# A minibinder against an Azospirillum DUF5615 protein

A phenylalanine on a short helix is the landmark of this site on the target, a DUF5615 domain-containing protein from Azospirillum. The 76-residue binder faces it with helices 2 and 3. Every structure and every effect on binding here is a computational call, with nothing measured.

Target: MFFLLDENVAKCCAEPTPVYTAQRSIHVEGLGPQAPDLDIFRFVLAAGCILVTKDGDDFESIMREWGEPVPMVVFPGATRAAEQRSLLLRAAAIIEDEVRQAPVRQFTFDGDGTLVSYDF

Starting binder: NEDVEEFERLIDEFESKVKEAAASGSVDLKDVRRAFAEAFQAYVRALRSADSPETRERVKRLMQRLPSIVIEAMRA

Predicted starting complex, target first:
């Protein structure tokens, strides 16, 4: 499954890996730098992919107003760049499997870096 | 490479269908999601089958087209 990385996610998360496929929203022609959160959300909804962001609250508000959620992974606010990539490398397969079974799941990480599913 | 040719074919087909639907004002998001998922699955197979750095790079360039087709569908 494809991960779309919001602008605030570390660029190293998009570095090639056999574990997952991701692209930064700033590199998607038609989104680009400073794309409104609504446009990023609409892309994720239209593609049926997984959103990755540090701004979970912003996208939760959009999902609530739009009435249709998308699968989302939220990094805790202070998560450093190398840690973001490490967390995705460990969790991507689990996230993809859970989204295939229940496509509107939301995920974050606790203080120990353990994947946590939540509903909003 | 049969998997690479299939991936390129699915991308071309997805793009053509989006352009037709956009021109007629009738883009259906369920069709877009289905076509994206099919093309992405073909990407994964093509990448696994790629037997040279050149073939792998071609597959990655083809993949770059996939998000742009979604953007075109969104604008319709």
């Amino acid at each position: 499954m494809f991960f779309l990385l919001d602008e605030n996610v570390a660029k190293c998360c998009a570095e090639p890996t056999p574990v997952y496929t991701a692209q930064r929203s700033i590199h998607v022609e038609g989104l680009g730098p400073q794309a409104p959160d609504l446009d990023i959300f609409r892309f994720v909804l239209a593609a049926g992919c997984i959103l990755v962001t540090k701004d979970g609250d912003d996208f939760e508000s959009i999902m609530r107003e739009w009435g249709e959620p998308v699968p989302m992974v939220v990094f805790p606010g202070a998560t450093r760049a190398a840690e973001q990539r490490s967390l995705l490398l460990r969790a991507a397969a689990i996230i993809e499997d859970e989204v295939r079974q229940a496509p509107v799941r939301q995920f974050t990480f606790d203080g120990d870096g353990t994947l946590v599913s939540y509903d909003f | 490479n049969e998997d690479v040719e299939e991936f390129e074919r699915l991308i071309d087909e997805f793009e053509s269908k989006v352009k037709e639907a956009a021109a007629s004002g009738s883009v259906d998001l369920k069709d877009v999601r289905r076509a994206f998922a099919e093309a992405f699955q073909a990407y994964v197979r093509a990448l696994r089958s790629a037997d040279s750095p050149e073939t792998r790079e071609r597959v990655k360039r083809l993949m770059q087209r996939l998000p742009s087709i979604v953007i075109e569908a969104m604008r319709a």

Each candidate edits the parent sequence, meaning the best binder so far.

## The hydrophobic centre

The first candidate is Phe36→Asn in helix 2, where the ring packs on target Phe2 and Ala47. Following this edit, the predicted complex is far less stable. No reliable pose emerges, probably because a small amide cannot cover this nonpolar patch.

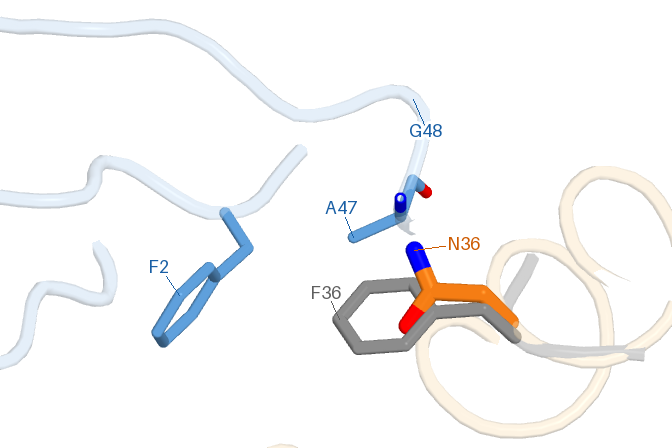
Phe36→Asn overlaid on the parent pose near target Phe2 and Ala47, with the old side chain gray, the new one orange and target residues blue. Here and below, any dashes link polar atoms that lie close in one sampled model; the text goes by what most predictions agree on, which may be fewer bonds.

Ile71→Asp changes a helix 3 residue resting on target Val28, Gly30, Leu31 and Phe43. As far as predicted binding goes, it is highly detrimental. The pose becomes uncertain, and burying a carboxylate among hydrophobic groups is the likely cost.

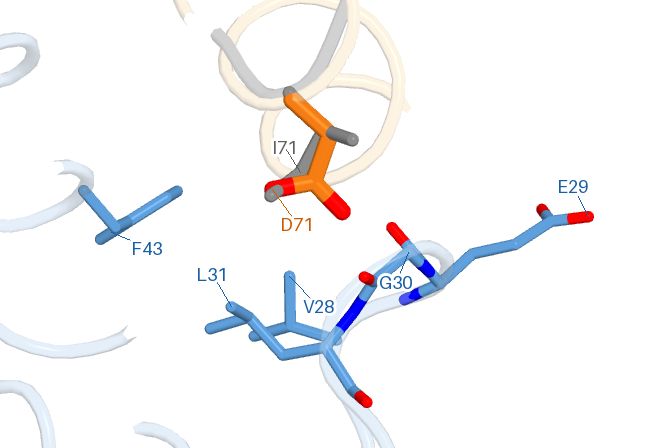
Ile71→Asp overlaid on the parent pose near target Val28, Leu31 and Phe43.

Met74→Thr replaces a residue that lies against target Arg42 and Phe43, with a backbone hydrogen bond to Arg42. What it does to modelled binding is weaken it greatly. There is no dependable placement, and threonine may be too short to reach.

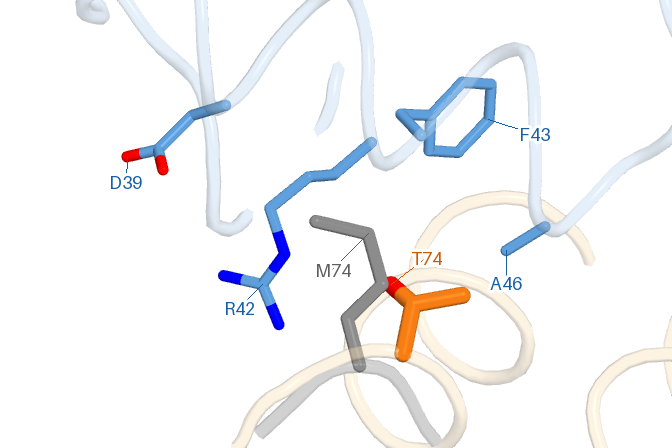
Met74→Thr overlaid on the parent pose near target Arg42 and Phe43.

## The rim and adjoining core

Arg33→Thr comes with Phe40→Met. The arginine hydrogen-bonds to the backbone of target Leu45, touches Gly48 and pairs with Glu68, while the ring covers target Met1, Phe2 and Thr21. Predicted binding, given these edits, drops. Thr33 bonds to the backbone of target Ala46 instead, and Met40 misses target Met1. Either the lost salt bridge or the reduced packing could be responsible.

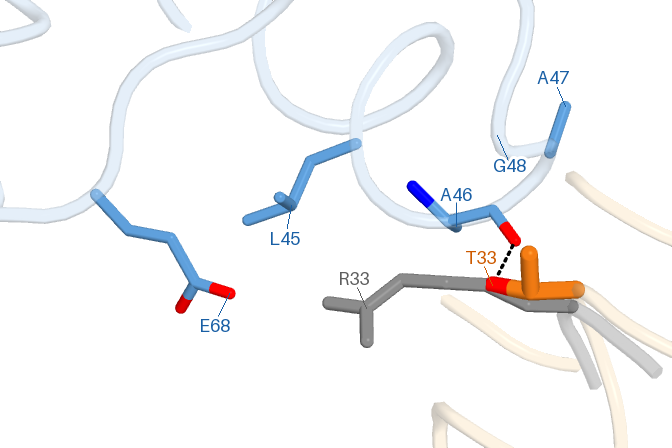
Arg33→Thr near target Leu45, Ala46 and Glu68.

Leu47→Arg alters a helix 2 residue with no steady target contact. If you make this edit, predicted binding goes up. The arginine hydrogen-bonds to target Thr21, and binder Arg33 gains packing on target Leu45. This edge seems to suit a polar side chain better than leucine. The edit joins the parent sequence.

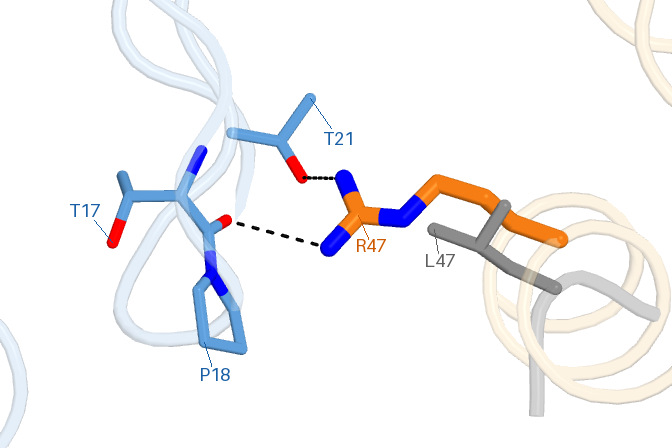
Leu47→Arg near target Thr17, Pro18 and Thr21.

Phe36→Arg and Val70→Ala change the ring on target Phe2 and Ala47 and the valine on target Phe43, Ala46 and Ala47. With the binder so modified, its predicted affinity falls steeply. No trustworthy pose remains. A buried charge, a cavity or both may be to blame.

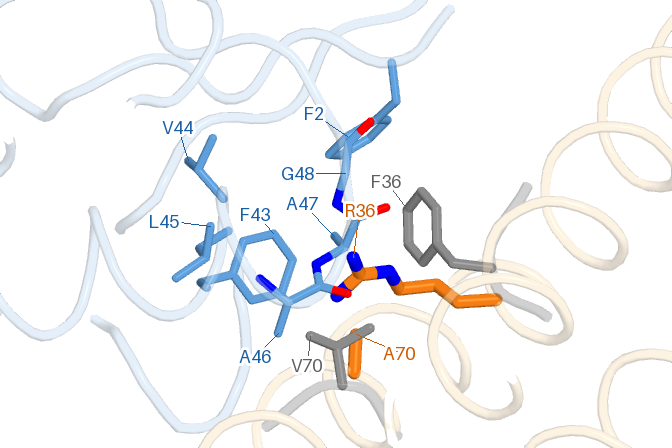
Phe36→Arg and Val70→Ala overlaid on the parent pose near target Phe2, Phe43 and Ala47.

Ala35→Gly accompanies Arg75→Lys. The alanine has no regular target contact, while the arginine bonds to the backbone of target Gly30 and forms a salt bridge with Asp39. Following these edits, the modelled complex is more stable. Gly35 stays clear of the target, Lys75 only grazes target Gly30, and binder Met74 loses its backbone hydrogen bond. The contacts do not explain the gain. Both edits are carried forward.

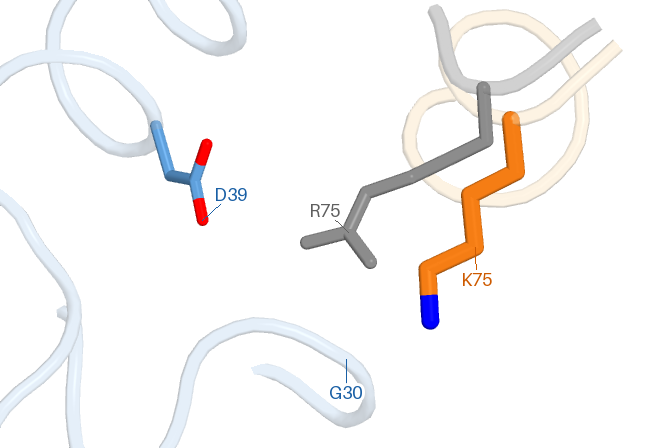
Arg75→Lys near target Gly30 and Asp39.

## Around target Phe2 and Phe43

Phe40→Ile and Met74→Phe replace the ring on target Met1, Phe2 and Thr21 and the methionine on target Arg42 and Phe43. For predicted binding, the pair is about neutral. Ile40 touches only target Phe2, while Phe74 keeps the packing and restores the backbone bond to target Arg42. Binder Lys75 engages target Gly30 and Asp39, and binder Arg47 switches from target Thr21 to the Thr17 backbone. Gains may offset losses, and the parent sequence stands.

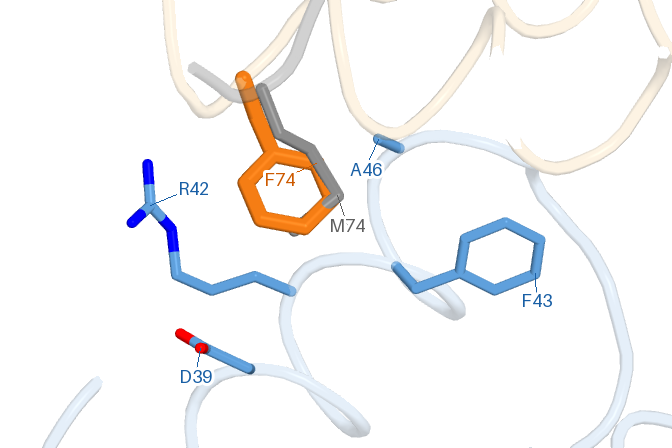
Met74→Phe near target Arg42 and Phe43.

Pro67→Ala removes a helix 3 ring that sits on target Val28 and Phe43. What this does to computed binding is weaken it severely. The docking is unreliable, suggesting that proline supplies a close fit or a local helix shape that alanine cannot.

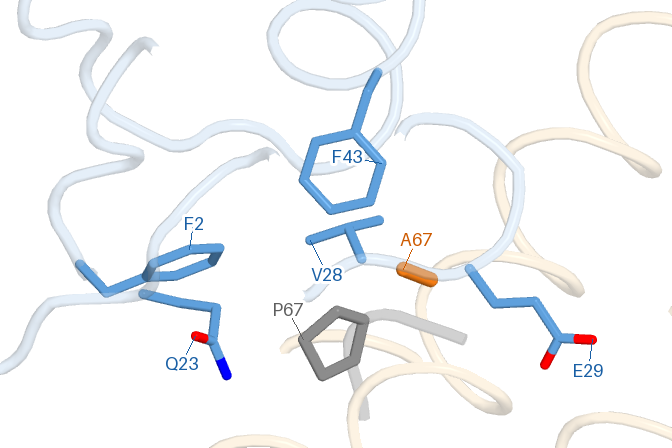
Pro67→Ala near target Val28 and Phe43.

Leu29→Ile and Phe36→Met alter helix 2 residues touching target Ala46 and target Phe2 and Ala47, respectively. Predicted binding, given both, drops sharply. No convincing pose is found. Both replacements are nonpolar, so shape may matter, though this candidate cannot separate their effects.

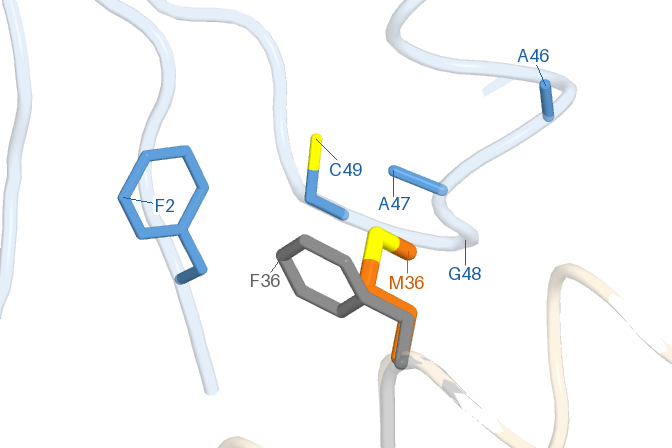
Phe36→Met overlaid on the parent pose near target Phe2 and Ala47.

Phe40→His swaps the ring over target Met1, Phe2 and Thr21. If you make this edit, modelled binding goes up. Histidine keeps that packing and hydrogen-bonds to target Thr21, while binder Arg47 moves to the backbone of target Thr17. A ring with polar nitrogens plausibly suits this mixed surface. His40 enters the parent sequence.

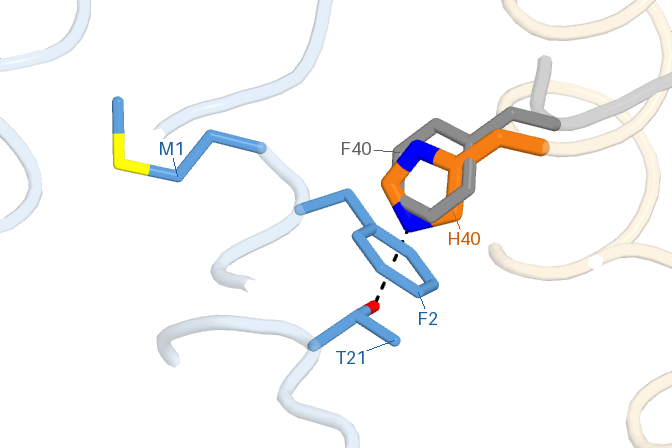
Phe40→His near target Met1, Phe2 and Thr21.

Phe36→Tyr and Ile71→Thr put hydroxyls on the side chains facing target Phe2 and Ala47 and target Val28, Gly30, Leu31 and Phe43, respectively. With these edits, predicted affinity falls a long way. The pose is unresolved, perhaps because one or both hydroxyls would be buried without a partner.

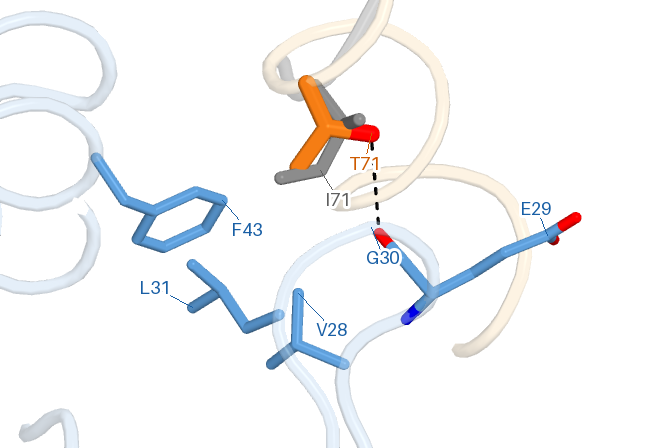
Ile71→Thr near target Val28, Leu31 and Phe43.

Met74→Gln revisits the contact with target Arg42 and Phe43. Following this edit, the predicted complex is less stable. Glutamine bonds to the backbone of target Arg42 and touches Ala46, but leaves Phe43. The hydrogen bond apparently does not repay the lost nonpolar contact.

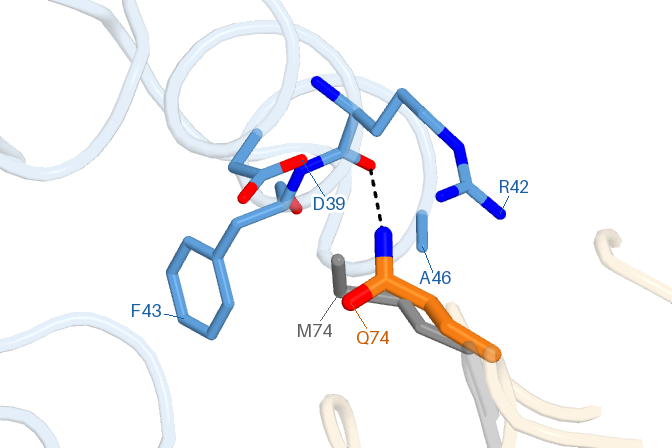
Met74→Gln near target Arg42, Phe43 and Ala46.

## Along helix 2 and across to helix 3

Arg47→Asn changes the residue bonded to the backbone of target Thr17. As far as modelled binding goes, it is roughly neutral. Asparagine makes no lasting contact, so that bond seems dispensable, and polarity alone may be enough here. Arg47 stays in the parent sequence.

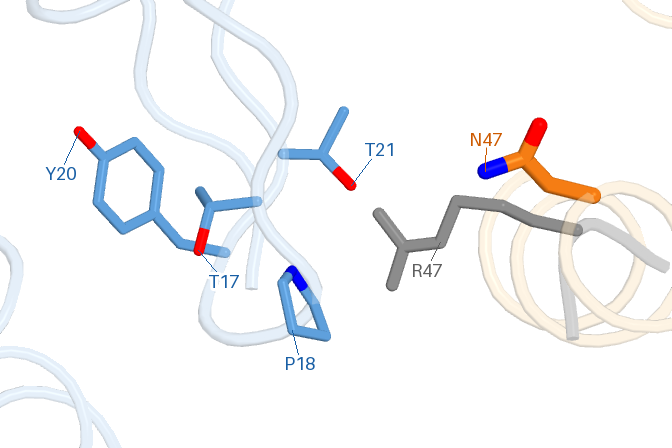
Arg47→Asn near target Thr17 and Thr21.

Leu29→Tyr comes with Ile71→Val. The leucine now rests on target Leu45 and Ala46, and the isoleucine on target Val28, Gly30, Leu31 and Phe43. What the pair does to predicted binding is strengthen it. Tyr29 keeps the same partners, and Val71 retains only target Gly30 and Phe43. Binder Met74 adds target Asp39, and binder Lys75 bonds to the target Gly30 backbone. Helix 3 may settle more closely, but neither edit can be credited alone. Both are kept.

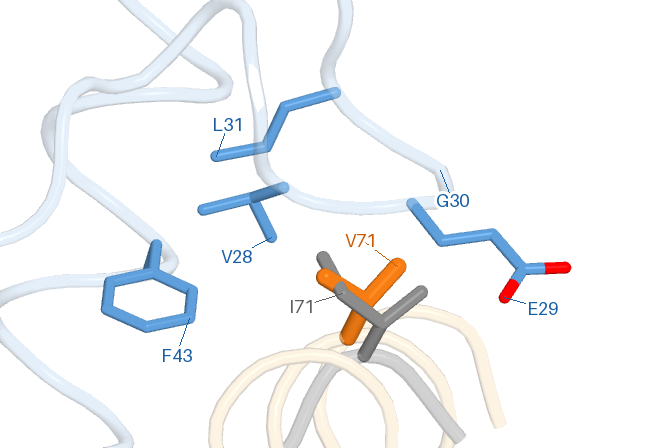
Ile71→Val near target Gly30 and Phe43.

His40→Phe and Arg47→Leu restore starting residues. The histidine packs on target Met1, Phe2 and Thr21 and bonds to Thr21, while the arginine bonds to the target Thr17 backbone. Computed binding, given these edits, drops. Phe40 preserves the packing and binder Val32 meets target Ala46, but Leu47 makes no steady contact and both hydrogen bonds vanish. This edge again appears to prefer polar groups.

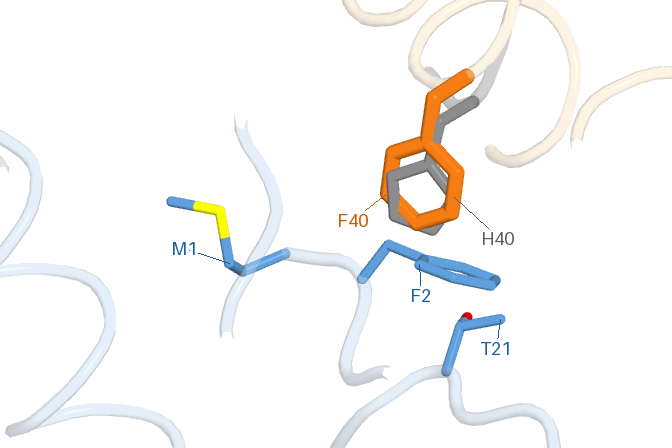
His40→Phe near target Met1, Phe2 and Thr21.

Val32→Tyr and Tyr43→Asn alter binder residues that merely brush target Ala46 and Thr21, respectively. If you make both edits, predicted binding goes down heavily. No credible pose results. Such light contacts explain little, although the new tyrosine might crowd the target helix.

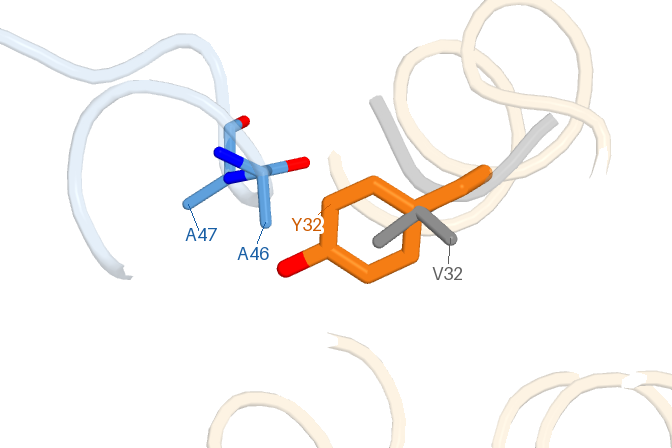
Val32→Tyr overlaid on the parent pose near target Ala46 and Ala47.

Phe36→Met, now alone, replaces the ring on target Phe2 and Ala47. With this modification, predicted affinity falls markedly. Methionine touches the same residues, but binder His40 and Met63 both lose their packing on target Phe2. His40 gains a bond to the target Met1 backbone, and binder Pro67 reaches target Gln23. The flat, rigid ring probably organizes this cluster in a way a flexible chain cannot.

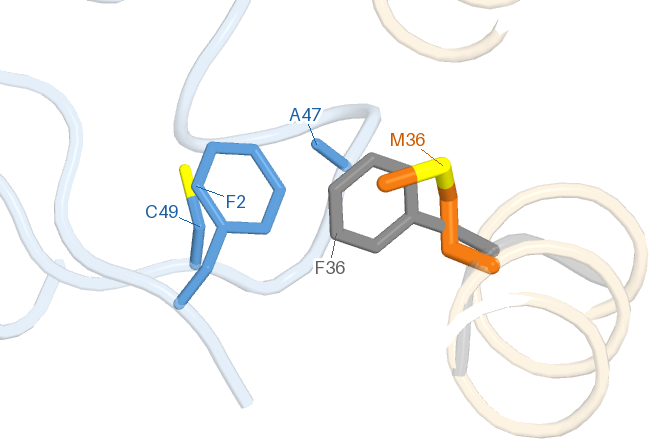
Phe36→Met near target Phe2, Ala47 and Cys49.

## The whole interface

The best design carries Leu29→Tyr, Ala35→Gly, Phe40→His, Leu47→Arg, Ile71→Val and Arg75→Lys. It is predicted to bind far better than the start, with a confidently modelled interface.

Final binder: NEDVEEFERLIDEFESKVKEAAASGSVDYKDVRRGFAEAHQAYVRARRSADSPETRERVKRLMQRLPSIVVEAMKA

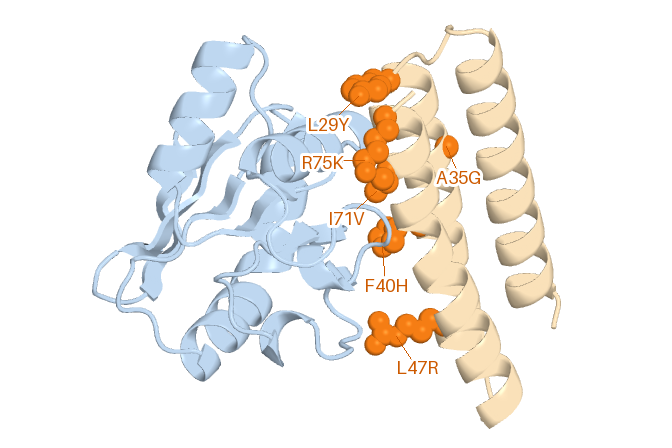
The final complex, with the target pale blue, the binder pale orange and side chains that differ from the start as orange spheres.

The predictions favor a closely fitted nonpolar centre. Binder position 36 needs phenylalanine against target Phe2 and Ala47, with Met63 alongside. Around target Phe43, they favor binder Pro67, Val70, valine or isoleucine at 71, and a large nonpolar residue at 74, though Val70 is only tested within a pair.

At the rim, they favor histidine at binder position 40 to both pack and hydrogen-bond at target Thr21, and a polar residue at 47. Binder Arg33, paired with target Glu68, is worth keeping, while Tyr29 and Lys75 have support only from paired edits. The things to avoid are charged or polar groups in the centre, a shortened side chain at 74, and loss of the rings at 36 and 67.